Mutating a minibinder against an Anaeromyxobacter protein

The target is a hemerythrin-like domain-containing protein from Anaeromyxobacter.

Target sequence: MKWCSDYEIGVEPIDAQHRELVRRAERLLAAVEQGDSAEVGRTLTFLRVYVVEHFGAEQAAMAASGYPLADVHAEEHALFAHRLIALEAEHASAPASPWLATKLTVELASWLRQHILGLDRDLGRFLRGSASGQ

Starting binder: SKEEIIERLREVLHQIVEIGDKRQAREVMELIEEHGDDLEDDVLKRLLKIFERELEKERRRRRRRRR

Here is the predicted structure of the unmutated complex.
């Protein structure tokens, strides 16, 4: 998984957070290929904190700007957080599972692509329009 | 092509369902069906290699049980 300029939304704190998510997703996939099951736990620990901070930053930007799709965006955040909770519970019961590592990899990779290229890009356009003073 | 890689993934996962842990393999199959088109071709190829290894592990496990 590689950072692509198509993922940039033009709001640097958020773009920096997205770049870190992409790095972590690749690191997880590489660890799964090497049979390193310990990386799953490190990735889940990272995601627990990072998602709270990242979703918080995006939701603060939406509130400050009056972004009209804030409720839809927050709903997608909640759905992803629910998926992570389920994966954390599975990890607690089966820490060395290659199935768990794969499920986390697919969830994270598809989330990054669907969410960033969808609602986050729309948010970025809105915020850049507001910041430029149109 | 992406479609070819996804089809091969489905085949490998289906074989794992037949001889091993059906629940986990089904959950992964569902994720691939839902999200596979969103994944890069490189990611799909790397996942295929992972599951080819899992299939061989399940085949070794099945051989041991026949003893």
């Amino acid at each position: 998984m590689k950072w692509c300029s198509d993922y940039e939304i033009g709001v640097e704190p958020i773009d920096a957070q997205h770049r870190e998510l992409v790095r972590r997703a690749e690191r997880l996939l590489a660890a799964v290929e090497q049979g390193d099951s310990a990386e799953v736990g490190r990735t889940l620990t990272f995601l627990r904190v990072y998602v709270v901070e990242h979703f918080g930053a995006e939701q603060a930007a939406m509130a400050a700007s009056g972004y009209p799709l804030a409720d839809v965006h927050a709903e997608e955040h909640a759905l992803f957080a629910h998926r992570l909770i389920a994966l954390e519970a599975e990890h607690a019961s089966a820490p060395a599972s290659p199935w768990l590592a794969t499920k986390l990899t697919v969830e994270l990779a598809s989330w990054l692509r669907q969410h960033i290229l969808g609602l986050d890009r729309d948010l970025g356009r809105f915020l850049r329009g507001s910041a430029s003073g149109q | 092509s992406k479609e070819e890689i996804i089809e091969r993934l489905r085949e490998v996962l289906h074989q794992i369902v037949e001889i091993g842990d059906k629940r986990q393999a089904r959950e992964v199959m569902e994720l691939i069906e839902e999200h596979g088109d969103d994944l890069e071709d490189d990611v799909l190829k790397r996942l295929l290699k992972i599951f080819e290894r899992e299939l061989e592990k399940e085949r070794r496990r099945r051989r041991r049980r026949r003893r």

All structures and binding effects here are computed predictions, not experimental findings.

1. Q: Which way does affinity move on mutating binder aspartate 38 to methionine and arginine 46 to serine? A: Downward, by prediction. On the binder's third helix, Arg46 forms salt bridges with target Glu26 and Glu33, which Ser46 exchanges for a hydrogen bond to Glu33. In the preceding loop, Met38 loses aspartate's hydrogen bond to target Gln114. The missing positive charge probably outweighs new bonds from binder Glu40. The starting design remains the parent, the best so far.

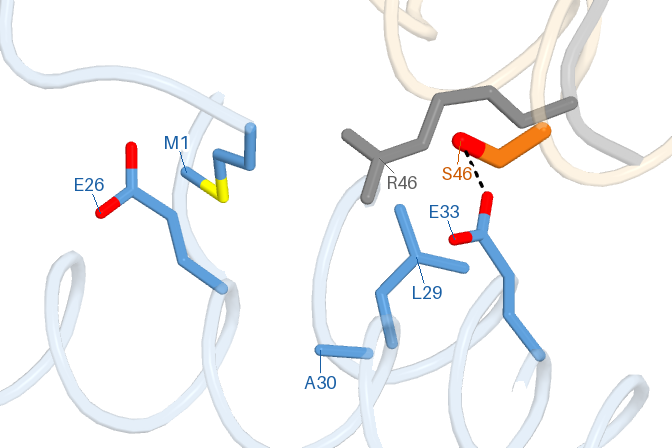
Arginine 46 to serine near target Glu26 and Glu33, with the old side chain gray, the new one orange and target residues blue. Here and below, any dashes link polar atoms that lie close in one sampled model; the discussion ignores those that don't recur across predictions.

2. Q: Would mutating binder arginine 46 to glutamine and glutamate 54 to lysine mature affinity? A: No, predicted affinity erodes sharply. Gln46 hydrogen-bonds to target Glu33 but, being neutral, cannot keep the salt bridges. Lys54 gains contact with target Trp99, apparently too little to compensate.

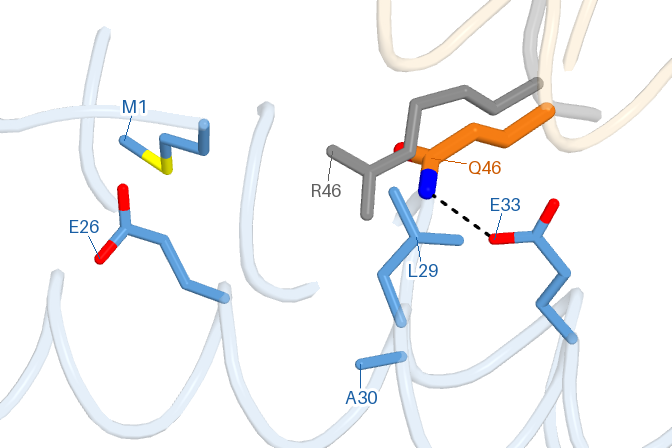
Arginine 46 to glutamine, with target Glu26, Leu29 and Glu33.

3. Q: Is mutating binder aspartate 38 to asparagine and leucine 39 to valine bad news for binding? A: Neither good nor bad, as modelled. Asn38 lets go of target Gln114 and the shorter Val39 of target Val106, while binder Glu40 gains a hydrogen bond to target Tyr7. The loop seems to tolerate modest changes, and the parent is kept.

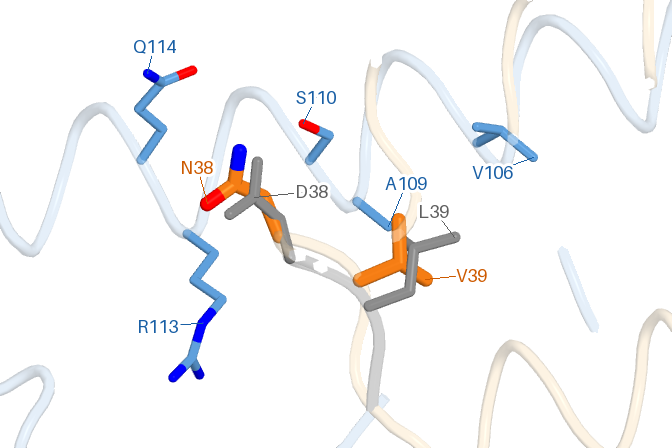
Aspartate 38 to asparagine and leucine 39 to valine, with target Val106, Ser110 and Gln114.

4. Q: Is binding preserved on mutating binder leucine 31 to tryptophan and arginine 46 to glutamate? A: No, predicted binding is greatly reduced. The binder cannot be placed reliably, so there are no new contacts to read. Glu46 would plausibly repel target Glu26 and Glu33, and tryptophan may not fit where leucine meets target Lys103 and Glu107.

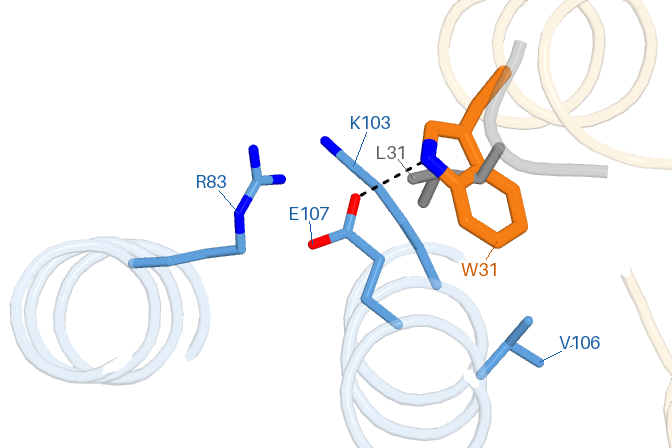
Leucine 31 to tryptophan, with target Lys103, Val106 and Glu107.

5. Q: What follows from mutating binder glutamine 24 to valine and arginine 46 to tyrosine? A: Binding is predicted to become much weaker. Val24 still touches target Trp99 but cannot hydrogen-bond to Lys103. Tyr46 bonds to the backbone of target Val32 and Glu33, seemingly a poor substitute for pairing opposite charges.

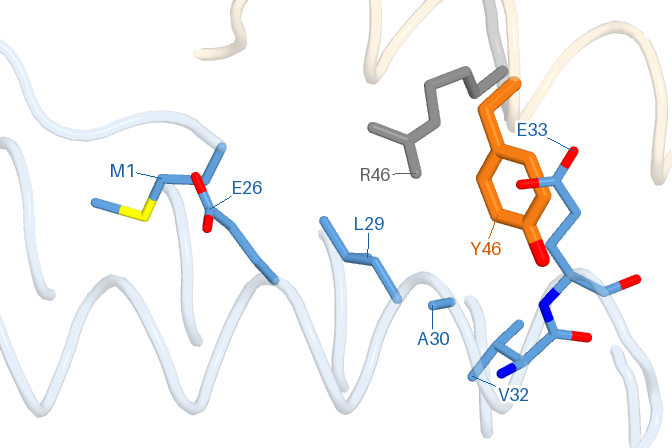
Arginine 46 to tyrosine, with target Glu26, Val32 and Glu33.

6. Q: Does the binder gain or lose affinity on mutating arginine 46 to tryptophan and isoleucine 50 to threonine? A: It loses a great deal of computed affinity. Trp46 rests against target Val32 and Glu33 without salt bridges, and the smaller Thr50 leaves that patch. Binder Val43 also parts from target Met1 and Leu29, suggesting a poorly seated third helix.

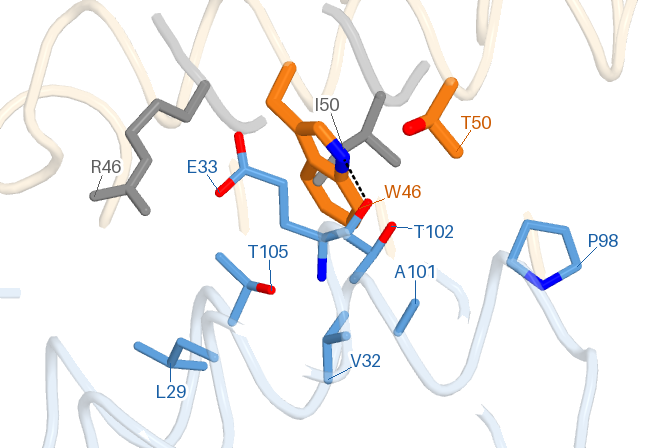
Arginine 46 to tryptophan and isoleucine 50 to threonine, with target Val32, Glu33 and Pro98.

7. Q: Where does affinity go on mutating binder alanine 25 to methionine and aspartate 38 to arginine? A: Down, in the prediction. Met25 touches target Trp99, as alanine does. Arg38 keeps a hydrogen bond to target Gln114 but leaves Ser110, and its charge may be unwelcome near target Arg113.

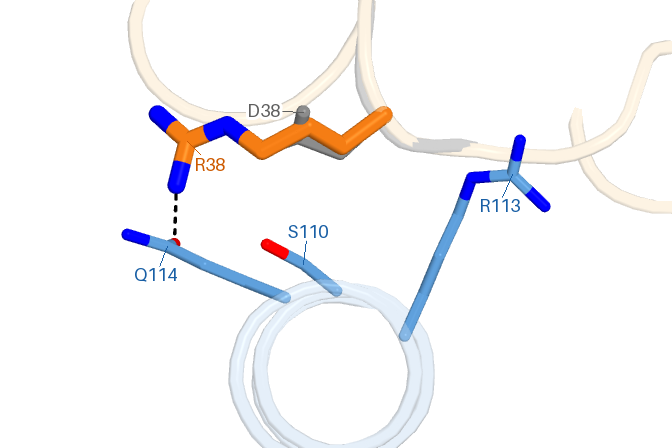
Aspartate 38 to arginine, with target Ser110, Arg113 and Gln114.

8. Q: Is mutating binder glutamine 24 to asparagine and arginine 46 to lysine an affinity-maturing change? A: No, it erodes modelled affinity. The shorter Asn24 loses the hydrogen bond to target Lys103. Lys46 stays positive yet bridges to neither target Glu26 nor Glu33, suggesting that arginine's reach and broad tip matter as well as its charge.

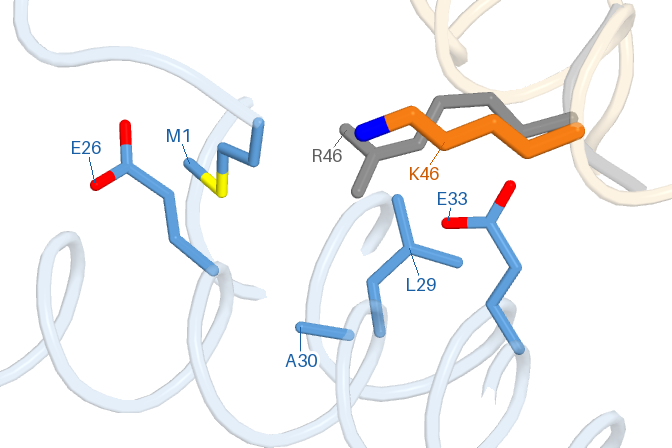
Arginine 46 to lysine, with target Glu26, Leu29 and Glu33.

9. Q: Is it bad news to mutate binder leucine 13 to phenylalanine and leucine 47 to alanine? A: No, predicted binding is about the same. Phe13 gives up contact with target Trp99, and Ala47 loses only glancing contacts with target Leu29, Thr102 and Val106. Neither leucine appears essential, but the parent stays.

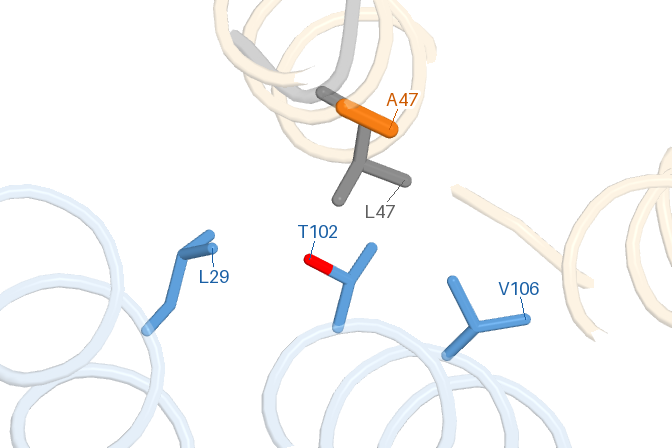
Leucine 47 to alanine, with target Leu29, Thr102 and Val106.

10. Q: Does binding survive mutating binder leucine 31 to methionine and aspartate 38 to serine? A: Yes, it is essentially preserved in the model. Flexible Met31 keeps leucine's contacts and adds target Val106, which binder Leu39 releases. Ser38 leaves target Ser110 but still hydrogen-bonds to Gln114. The exchanges seem to balance, and neither mutation is carried forward.

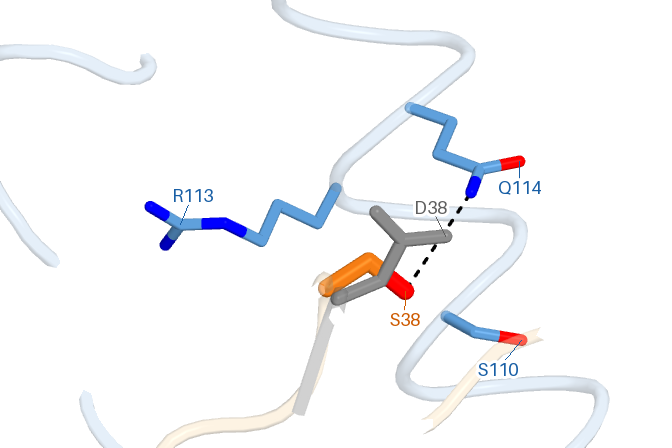
Aspartate 38 to serine, with target Ser110, Arg113 and Gln114.

11. Q: What is the consequence of mutating binder glutamine 24 to glutamate and histidine 35 to arginine? A: Predicted binding becomes stronger. On the second helix, Arg35 trades contact with target Val106 for a salt bridge to Glu107 and a hydrogen bond to Ser110. Glu24 stays against target Trp99 but loses the bond to Lys103. Arginine's new bonds may explain the gain, though this round cannot separate the mutations. Both enter the new parent.

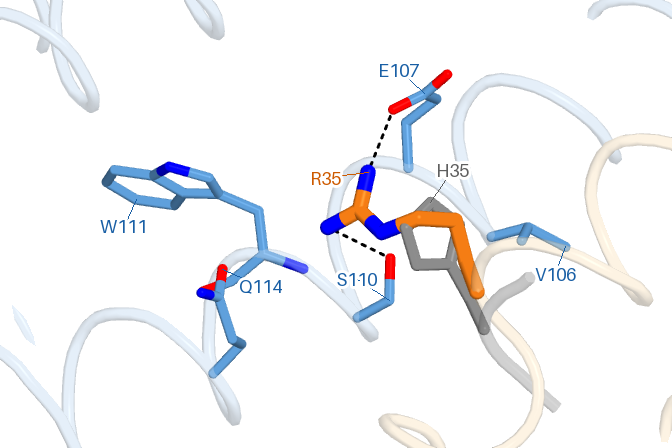
Histidine 35 to arginine, with target Val106, Glu107 and Ser110.

12. Q: Is affinity gained or lost on mutating binder glutamate 24 to tyrosine and arginine 46 to methionine? A: Much is lost, by prediction. Tyr24 adds contact with target Pro98 and Met46 with target Thr105, but the salt bridges to target Glu26 and Glu33 disappear. Extra packing apparently cannot replace them.

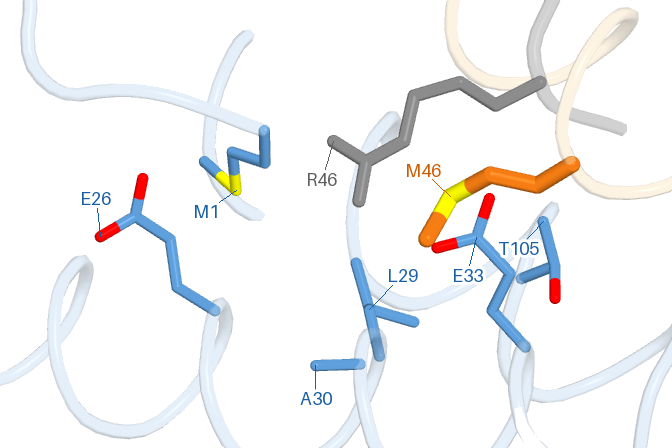
Arginine 46 to methionine, with target Glu26, Glu33 and Thr105.

13. Q: Which direction does affinity take on mutating binder leucine 31 to tryptophan and aspartate 42 to tryptophan? A: Steeply downward, as computed. Trp31 keeps target Val106 but loses Lys103 and Glu107. Where Asp42 only grazes target Met1, Trp42 lies against Met1, Leu29 and Ala109. The binder shifts, perhaps to fit the added bulk, and its Ile16 and Ala25 leave target Trp99.

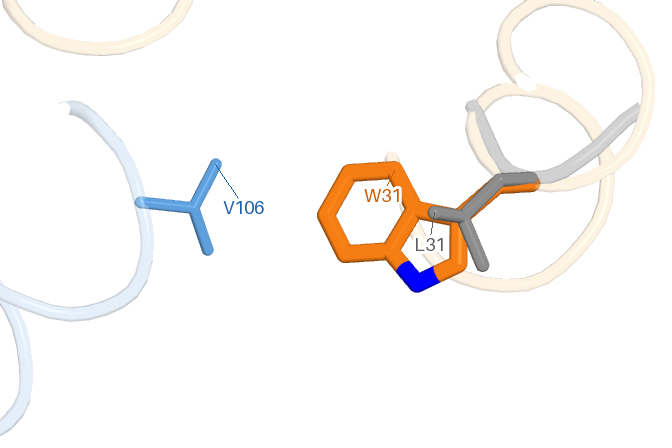
Leucine 31 to tryptophan near target Val106, with the old binder laid onto the new pose.

14. Q: Does mutating binder leucine 31 to glutamate and leucine 47 to tryptophan mature affinity? A: No, expected affinity drops severely. Glu31 puts a negative charge beside target Glu107, which loses its salt bridge to binder Arg35. Trp47 presses more fully than leucine against target Leu29 and Val106 and hydrogen-bonds to Thr105. Repulsion, crowding or both could be responsible.

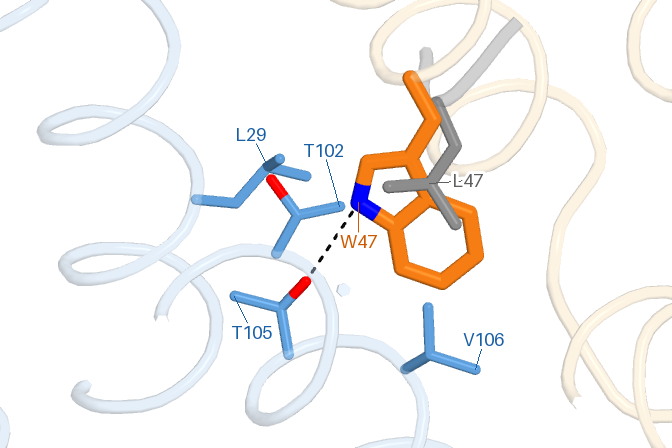
Leucine 47 to tryptophan, with target Leu29, Thr105 and Val106.

15. Q: Would mutating binder leucine 39 to phenylalanine and leucine 47 to glutamate be bad news? A: Yes, very bad news for predicted binding. No trustworthy arrangement emerges, so any explanation is tentative. Phe39 may crowd leucine's place against target Ala109 and Ser110, while Glu47 would bring charge near the target's nonpolar Leu29 and Val106.

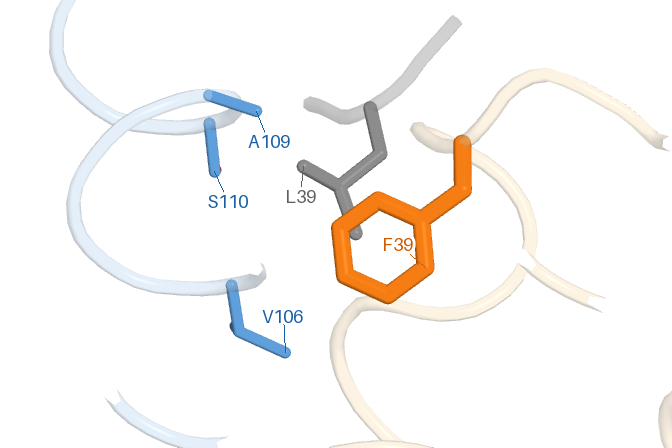
Leucine 39 to phenylalanine, with target Val106, Ala109 and Ser110.

16. Q: Is binding preserved on mutating binder leucine 13 to methionine and aspartate 38 to phenylalanine? A: Preserved and improved, the model predicts. Leu13 grazes target Trp99, whereas Met13 has no lasting contact. Phe38 lies against target Ser110 and Gln114 as aspartate does, perhaps covering them better. Binder Leu47, Arg53 and Glu54 gain contacts with target Val106, Val32 and Pro98 respectively, although binder Arg35 loses its salt bridge. Neither mutation can be credited alone, and both are kept.

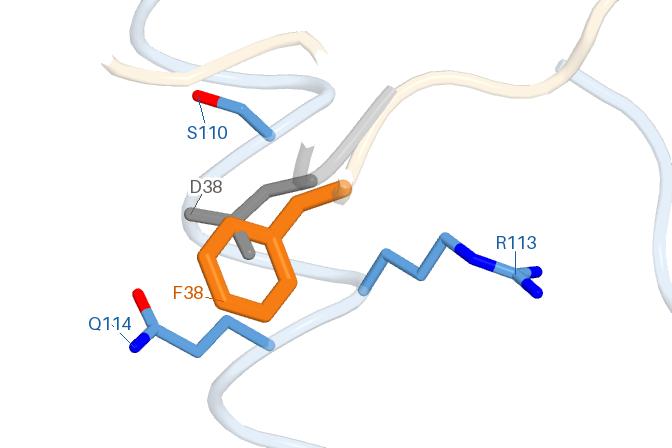
Aspartate 38 to phenylalanine, with target Ser110, Arg113 and Gln114.

The best design overall carries Met13, Glu24, Arg35 and Phe38: SKEEIIERLREVMHQIVEIGDKREAREVMELIEERGDFLEDDVLKRLLKIFERELEKERRRRRRRRR

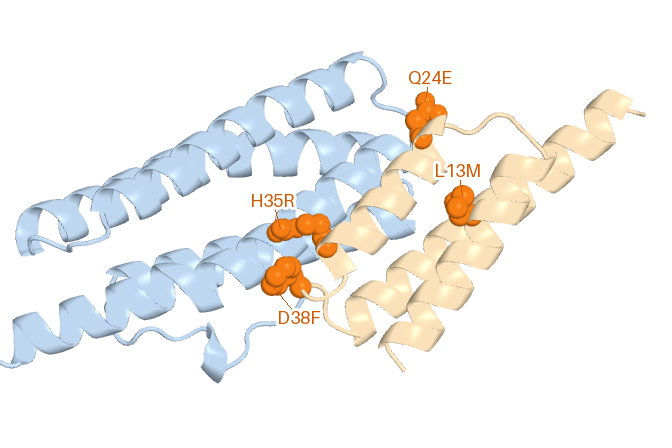
The final complex, with the target pale blue, the binder pale orange and side chains changed from the start as orange spheres.

The predictions favor arginine at binder position 46, paired with target Glu26 and Glu33. Every variant replacing it fares worse, even with lysine, although each also carries another mutation. They favor keeping a nonpolar face, with binder Ile16, Ala25, Val28 and Phe51 around target Trp99, binder Leu31 and Leu47 on target Val106, and binder Val43 and Ile50 on target Leu29 and Val32.

Near target Ser110 and Gln114, the favored binder residues are a hydrogen-bonding Arg35 and an aromatic Phe38, which arrive alongside Glu24 and Met13 respectively. On the evidence of paired mutations, the predictions discourage tryptophan or glutamate at binder positions 31 and 47, and arginine at 38.